# Tuning a nanobody against a Clostridium ASCH domain protein

The target was an ASCH domain-containing protein from Clostridium, and the sequence used may be just one domain of it. The site ran across strand residues, loops and short stretches of helix, with a mix of charged, polar and hydrophobic side chains. The binder was a 125-residue nanobody.

Target sequence: MVHTMRLQEKYFDLIRLNRKIIEVRLNDTKRKSLSINDIIIFFKMSNHSESIKVSVDKITKFSSFKCLLSQIDIKDLGISKKDKNVFLQELSSIYSSADEKQLGVLGIKFHILD

Starting nanobody: QVQLVESGGGLVQAGGSLRLSCAASGRTSSIHNVGWFRQAPGKEREFVAAIYLRSGLTYYADSVKGRFTISRDNAKNTVYLQMNSLKPEDTAVYYCAAASRGSADAGDEDDYQYWGQGTQVTVSS

The two are predicted to dock like this:
Amino acid sequence: MVHTMRLQEKYFDLIRLNRKIIEVRLNDTKRKSLSINDIIIFFKMSNHSESIKVSVDKITKFSSFKCLLSQIDIKDLGISKKDKNVFLQELSSIYSSADEKQLGVLGIKFHILD
Amino acid sequence: QVQLVESGGGLVQAGGSLRLSCAASGRTSSIHNVGWFRQAPGKEREFVAAIYLRSGLTYYADSVKGRFTISRDNAKNTVYLQMNSLKPEDTAVYYCAAASRGSADAGDEDDYQYWGQGTQVTVSS
């Protein structure tokens, strides 16, 4: 199955450089259809001119974004330890705490396809 | 149920400005983010800008960065698109859209459940 996902430019570029290998999302209805070996086509939020095709290697559900960050290597998200709180703040600007608690969150591990 | 009504479109000379409004009514407390999309004749509808109503976080398409500003007035249930330095390439029908859940895919029209009727913007050279 093929999925599309939009990314901020900074995270898109980190995937292209193979420095980000895990994407984090709310476990909403759209993400519940995601399975291992599915294809994700990433686009920038700002334009559709470039894309990165990846294959899903692992999907892990967590009770919260904070829980996720305590259990995965944050370098795999493309961020440094000093940026952990800024990253959590970005997620809270997108997702409500109510949805986070109700649905949980996903760590989606992948690798680039040619 | 949510209804969205765009206003502020019209004819303007290149280099001019327009301000679009998107007024929301109905169950407006269920809206998490608002996006602007546009469609020129013979082209696919494309993302312009989005705002997350609670946090104020914004995103812009590259083609409008530095020229367009999306903003909100939550008390009036209205989102604005200030369009400056308009170019003939900005000529399109502009649609506002609302999403009932926060999503990292704010530029994906499929994440928006409610759509306005559109307002025409025409930029003459």
């Amino acid at each position: 199955m093929v999925h599309t996902m939009r990314l901020q430019e900074k995270y898109f570029d980190l995937i292209r450089l193979n420095r980000k290998i895990i994407e984090v999302r709310l476990n909403d209805t759209k993400r519940k259809s995601l399975s291992i070996n599915d294809i994700i086509i990433f686009f920038k939020m700002s334009n559709h001119s470039e894309s990165i095709k990846v294959s899903v290697d692992k999907i892990t559900k967590f009770s919260s974004f904070k829980c996720l960050l305590s259990q995965i290597d944050i370098k795999d998200l493309g961020i440094s330890k000093k940026d952990k709180n800024v990253f959590l703040q970005e997620l809270s600007s997108i997702y409500s705490s109510a949805d986070e608690k109700q649905l949980g969150v996903l760590g989606i591990k992948f690798h680039i396809l040619d | 149920q949510v209804q969205l009504v765009e206003s502020g479109g019209g004819l303007v000379q290149a280099g001019g400005s327009l301000r679009l409004s998107c007024a929301a009514s109905g169950r407006t407390s269920s809206i998490h983010n608002v996006g602007w999309f546009r469609q020129a004749p013979g082209k696919e509808r494309e993302f312009v800008a989005a705002i997350y109503l609670r946090s104020g976080l914004t995103y812009y398409a590259d083609s409008v960065k530095g020229r367009f500003t999306i903003s909100r007035d939550n008390a009036k249930n209205t989102v604005y698109l200030q369009m400056n330095s308009l170019k003939p390439e900005d000529t399109a029908v502009y649609y506002c859209a609302a999403a009932s859940r926060g999503s990292a895919d704010a530029g994906d029209e499929d994440d928006y459940q409610y759509w306005g009727q559109g307002t025409q913007v025409t930029v003459s050279s």

Numbering is sequential along each chain and follows no antibody scheme. All structures and outcomes here were computed, and none was measured in a lab. Each trial was compared with the working design, meaning the best one up to that point.

At the start, the nanobody's CDR2 lay along the target's S92 to Y95 and reached Q8 and M45, while framework residue D62 met the target's S46 and N47. CDR3 faced a basic patch formed by the target's R6, R25, K30 and R31, and also touched its L26 and D99.

## CDR3 and the basic patch

Trial 1 combined Y52→V, Y59→F, A104→Q and D108→L, and predicted affinity stayed about the same. Where A104 had only rested against the target's R25, glutamine also reached I94 and Y95 and hydrogen bonded to Y95 and the V24 backbone. However, V52 only grazed the target's I94, F59 lost the contact and hydrogen bond with its Q8, and L108 traded a salt bridge to its K30 for packing against T4 and R6. Gains and losses may have cancelled, and none of the changes was kept.

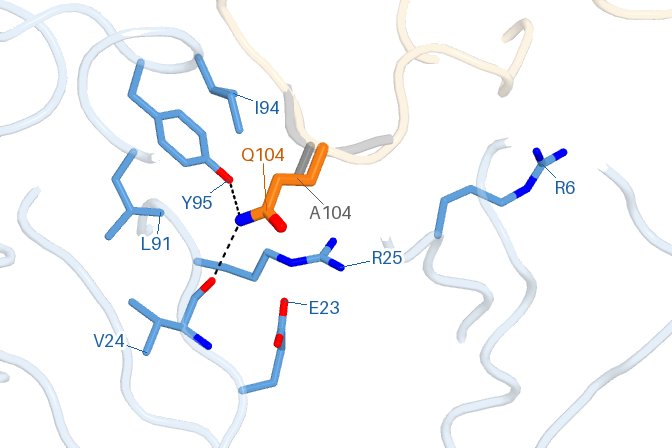
A104→Q near the target's V24, R25, I94 and Y95, with the old side chain in gray, the new one in orange and target residues in blue. Dashes in these pictures mark polar contacts in a single prediction; only those that persist from model to model count as bonds in the text.

Trial 2 tested A104→V alone, which the calculation neither favored nor disfavored. The branched side chain gave up alanine's contact with the target's R25 and only brushed K30. The binder's S103 gained hydrogen bonds to the target's D28, while R101 and D105 lost their salt bridges to the target's D99 and K30, respectively. Alanine stayed.

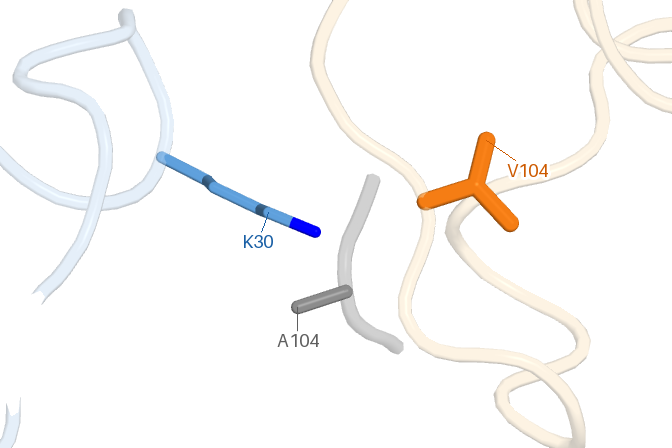
A104→V beside the target's K30, with the old binder laid onto the new pose.

In trial 3, D111→E came out ahead in the prediction and entered the working design. Both acids formed a salt bridge with the target's K30, and glutamate also came close to the like-charged D28 of the target. Its extra methylene may have allowed a more comfortable reach to the lysine, although the contacts alone did not explain the gain.

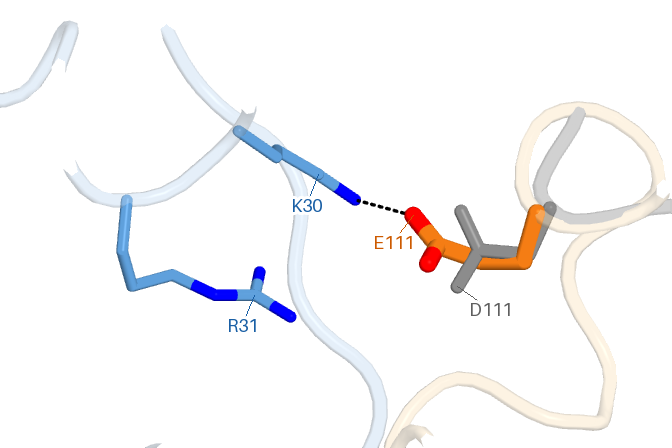
D111→E with the target's K30 and R31.

Trial 4 brought in A104→E, D105→Y, A106→M and D108→E, a set strongly disfavored by the calculation. No reliable binding arrangement emerged, so the new contacts could not be read. Previously, D105 had paired with the target's R25, K30 and R31, D108 with K30, and the small alanines had fitted against R25 and M45. Removing a central charge while enlarging its neighbors plausibly spoiled the fit, but no single change could be blamed.

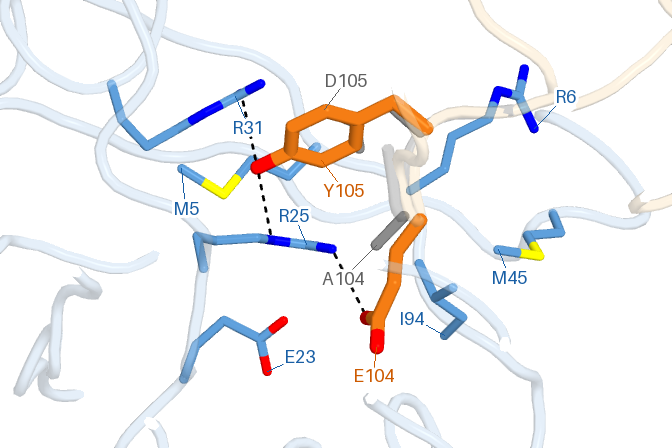
D105→Y and A104→E, shown with target residues including R6, E23, R25 and R31.

With G107→F in trial 5, predicted affinity decreased sharply. Glycine had sat lightly against the target's R6 and M45. The new ring packed against M45, but the binder's Y59 lost its hold on the target's Q8, and D108 lost its salt bridge to K30. The loop probably needed either the small size or the backbone freedom of glycine.

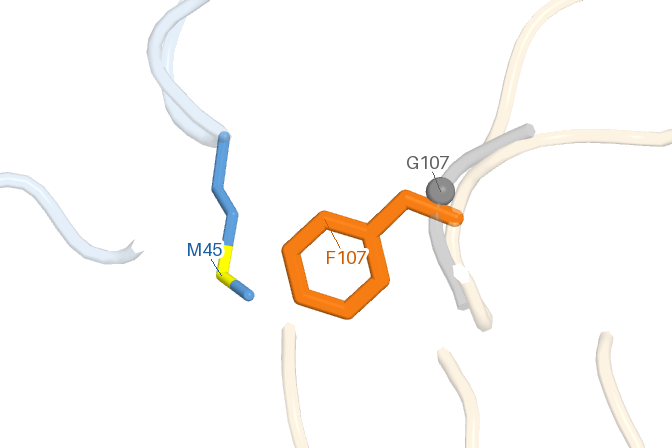
G107→F next to the target's M45.

Trial 6, D105→T, was expected to reduce affinity greatly. Aspartate had hydrogen bonded to the target's R6 backbone and formed salt bridges with R25, K30 and R31. Threonine managed only to touch R6 and hydrogen bond to R25. The binder's D110 and E111 picked up bridges to the target's K30 and R31, respectively, while D108 lost its own. Acids elsewhere in the loop apparently could not replace a carboxylate in the middle of the patch.

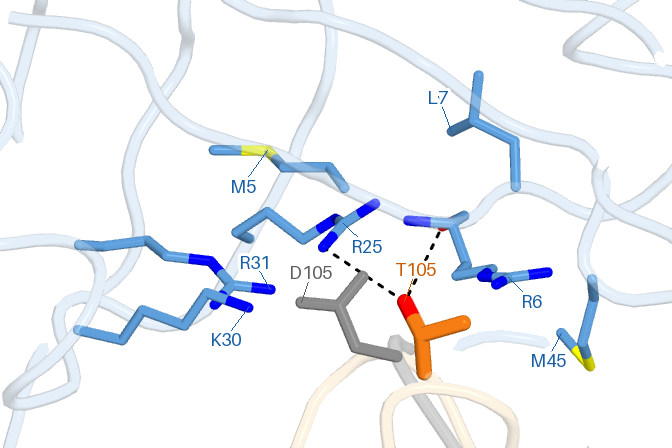
D105→T among the target's R6, R25, K30 and R31.

## Around the target's I94 and M45

Trial 7 made the change Y52→F, which was favored by the calculation and carried forward. Either ring packed against the target's I94, and the only contact lost was a hydrogen bond from the binder's Y59 to the target's Q8. Tyrosine's hydroxyl had shown no bonding partner on the target, so removing it may have spared the cost of burying a polar group beside a hydrophobic side chain.

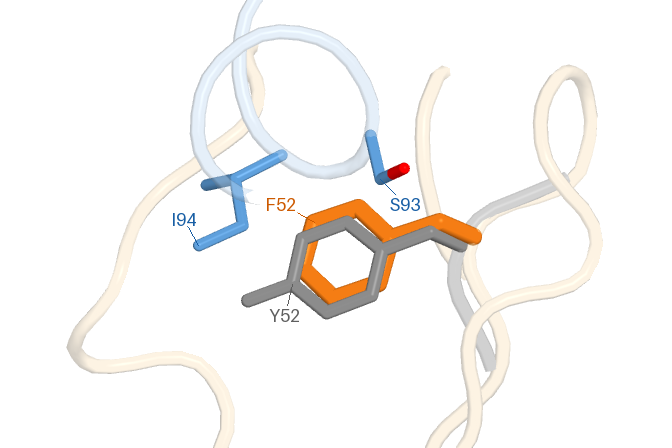
Y52→F beside the target's S93 and I94.

For H32→N in CDR1, trial 8, the prediction was essentially a tie. Both side chains sat at the fringe of the interface, just skimming the target's I94 and S96. The binder's R54 gained a hydrogen bond to the target's Y95 backbone and L57 gained contact with I94, without a clear benefit. Histidine remained in the working design.

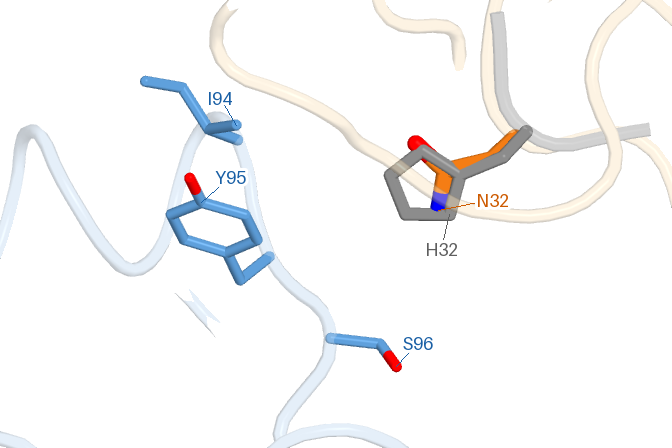
H32→N near the target's I94, Y95 and S96.

Trial 9 tried G107→K, which came out far behind in the prediction. Unlike glycine, lysine lay firmly against the target's M45 and hydrogen bonded to its backbone, but the nanobody shifted on the target. An aromatic ring and a flexible cation had now both fared poorly here, suggesting that the trouble lay in adding a large side chain at all.

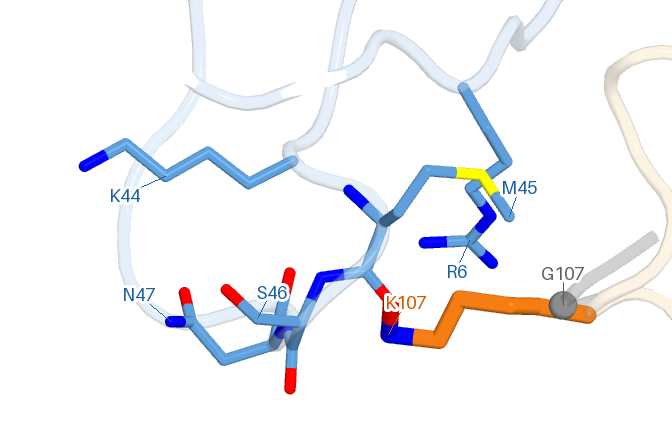
G107→K with the target's R6 and its K44 to N47 stretch.

## CDR2 and the start of CDR3

Trial 10 joined R54→K, S55→Y, Y59→S and R101→G, and predicted affinity decreased steeply. K54 lost arginine's hydrogen bond to the target's S92 backbone, and Y55 exchanged serine's bond to the S93 backbone for packing alone. S59 was too short to cover the target's Q8 and M45 as tyrosine had. Glycine at 101 gave up both the salt bridge to the target's D99 and contact with L26 and L103. The binder's H32 made new bonds to the target backbone, but the combined losses probably outweighed them.

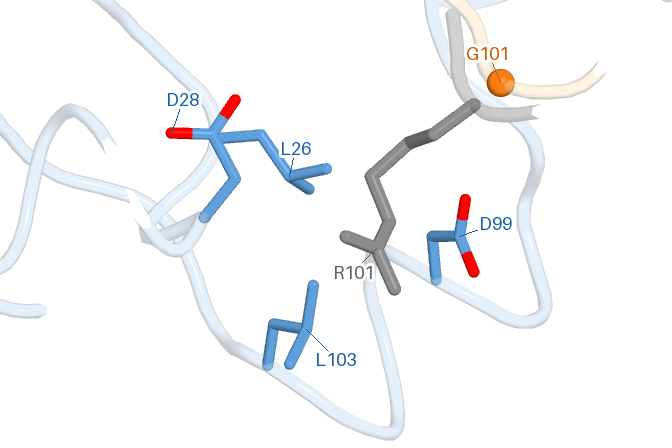
R101→G with the target's L26, D28, D99 and L103.

In trial 11, L57→S was disfavored by the calculation. Leucine had lain against the target's S93, and serine hydrogen bonded to that residue instead, while the binder's R54 lost its bond to the target's S92 backbone. An exposed hydrogen bond competes with water, so it may have been worth less than the surface leucine covered.

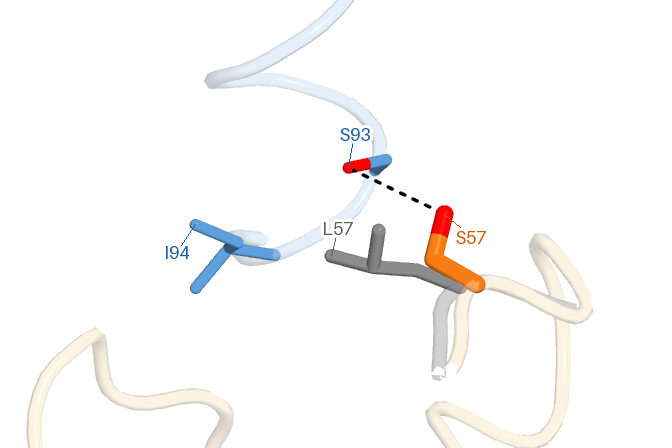
L57→S beside the target's S93 and I94.

Trial 12 added only a methyl group, G102→A, and came out behind in the prediction. Glycine had been in light contact with the target's L26, I94 and Y95, and alanine gained nothing firmer. The neighboring binder residue R101 lost its packing against the target's L26 and D99, although R54 gained contacts with Y95 and S96. Glycine may have allowed the turn that positioned R101.

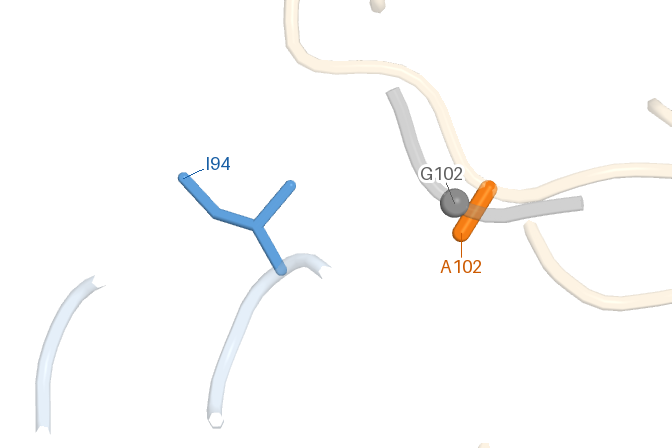
G102→A next to the target's I94.

## The groove by the target's V24 and Y95, and its surroundings

Trial 13 combined H32→N, S100→L, A104→Q and Q113→D, which together were expected to enhance affinity, and all were kept. Q104 again extended alanine's contact with the target's R25 to I94 and Y95, hydrogen bonding to Y95 and the V24 backbone. N32 stayed peripheral, with the same gains at the binder's R54 and L57 as in trial 8. Positions 100 and 113 had no lasting target contact before or after. Glutamine offered the most visible explanation, but it was never tested alone, and the other changes could have helped shape the loops.

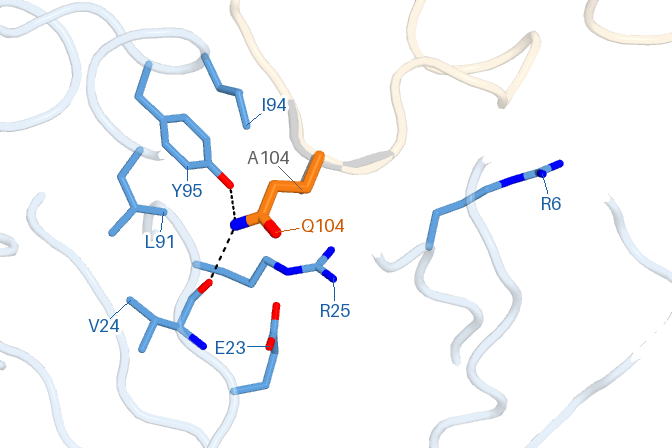
A104→Q among the target's E23, V24, R25, I94 and Y95.

The calculation heavily disfavored trial 14, made up of S55→T, Y59→N, Q104→K and G107→Y. T55 preserved serine's contacts with the target's S93, but N59 retained little of tyrosine's packing. K104 gained a salt bridge to the target's E23, at the price of the Y95 hydrogen bond and a positive charge close to R25. Y107 pressed against the target's R6, M45 and S46, and the binder's D62 lost hydrogen bonds to the S46 backbone and N47. The result fitted the earlier trouble with bulk at 107, without isolating it.

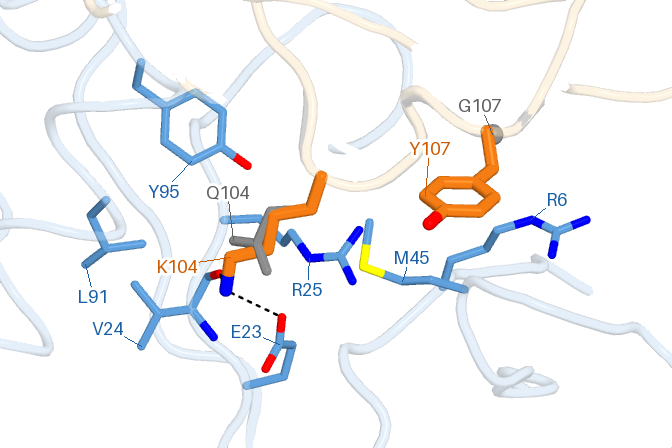
Q104→K and G107→Y with the target's R6, E23, R25, M45 and Y95.

Trial 15 was F52→H, and it brought a large decrease in predicted affinity. Histidine still lay against the target's I94, while the binder's L57 lost contact with S93. So small a contact difference hardly accounted for the drop. Together with trial 7, it suggested that polar ring atoms were costly at this spot.

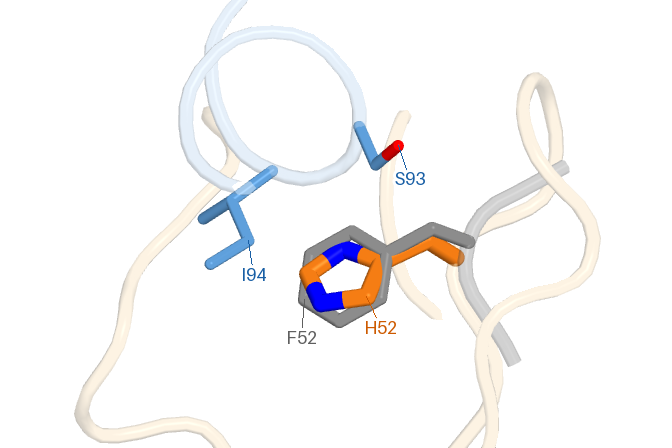
F52→H against the target's S93 and I94.

In trial 16, L57→W, R101→G, S103→D and D105→N together finished far behind in the prediction. W57 spread beyond leucine's footprint to the target's Q8 and E90, while G101 again surrendered arginine's contacts. N105 kept the bond to the target's R6 backbone but could not form salt bridges. D103 took over the pairing with the target's R25, K30 and R31, though close to the acidic D28. Moving the charge along the loop did not rescue this combination.

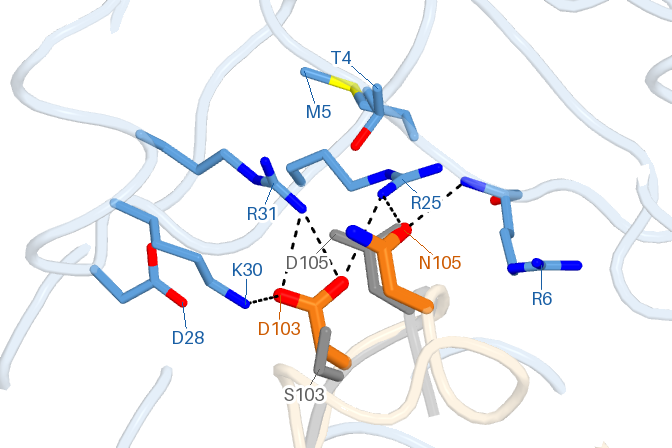
D105→N and S103→D with the target's R6, R25, D28, K30 and R31.

## Along the target's S92 to S96

Trial 17 introduced F52→L, R54→W, L57→M and G102→S, and was expected to reduce affinity substantially. L52 and M57 both stayed against the target's I94, but M57 lost leucine's contact with S93. W54 kept the bond to the target's S92 backbone and traded the one to Y95 for packing against Y95 and S96. S102 added a bond to the target's I94 backbone. The contacts gave no clear cause, though losing glycine at 102 had already been unfavorable alone.

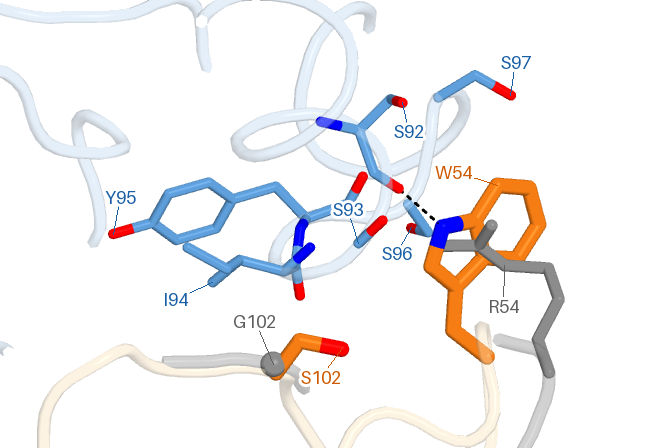
R54→W and G102→S along the target's S92 to S97.

S55→A, in trial 18, left predicted affinity roughly unchanged and was not adopted. Alanine lost serine's hydrogen bond to the target's S93 backbone and most of its contact there. The binder's R54 bonded to that backbone instead, and F52 gained contact with the same residue. Neighbors seemed able to cover for the missing hydroxyl.

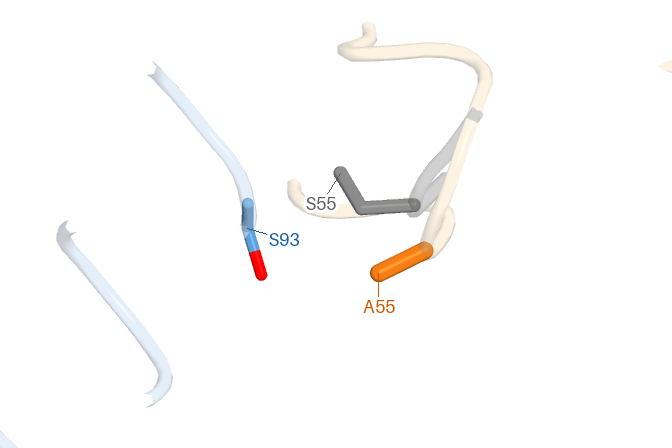
S55→A beside the target's S93.

Trial 19 tested S103→E, and predicted affinity decreased markedly. Serine had only skirted the target's R31, I94 and Y95. Glutamate formed salt bridges with R25 and R31 but approached the target's D28, and the binder's D108 and D110 lost their bridges to the target's R6 and K30, respectively. The extra acid may have been repelled by D28 or disturbed a loop already rich in carboxylates.

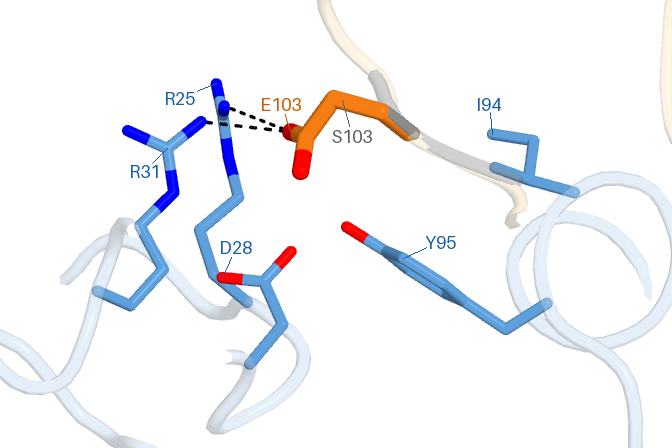
S103→E with the target's R25, D28 and R31.

## What the target wants from a binder

The best design overall came from trial 13 and carried H32→N, Y52→F, S100→L, A104→Q, D111→E and Q113→D. It came out far ahead of the starting nanobody in the prediction, with a confidently modelled interface.

Final nanobody: QVQLVESGGGLVQAGGSLRLSCAASGRTSSINNVGWFRQAPGKEREFVAAIFLRSGLTYYADSVKGRFTISRDNAKNTVYLQMNSLKPEDTAVYYCAAALRGSQDAGDEDEYDYWGQGTQVTVSS

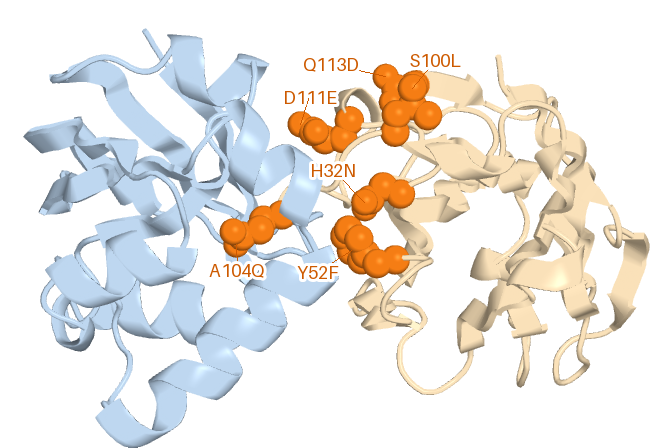
The final complex, with the target in pale blue, the binder in pale orange and side chains that differ from the start as orange spheres.

The predictions favored a carboxylate at binder position 105, amid the target's R25, K30 and R31, and glutamate over aspartate at 111, facing K30. Along the target's S93 and I94, they favored nonpolar packing from F52 and L57. Q104 fitted between the target's V24, R25 and Y95, though its support came only from a combined change.

The best design also retained R54 against the target's backbone, Y59 against its Q8 and M45, D62 at its S46 and N47, and R101 across its L26, D99 and L103. None of these was varied alone, so their individual worth remained uncertain. Positions 32 and 55 tolerated small substitutions.

The calculations argued against replacing glycine at 102, adding bulk at 107, placing an acid at 103, neutralizing 105, or using histidine at 52 or serine at 57. New hydrogen bonds and salt bridges often accompanied lower predicted affinity, so an added contact was best judged alongside what it displaced.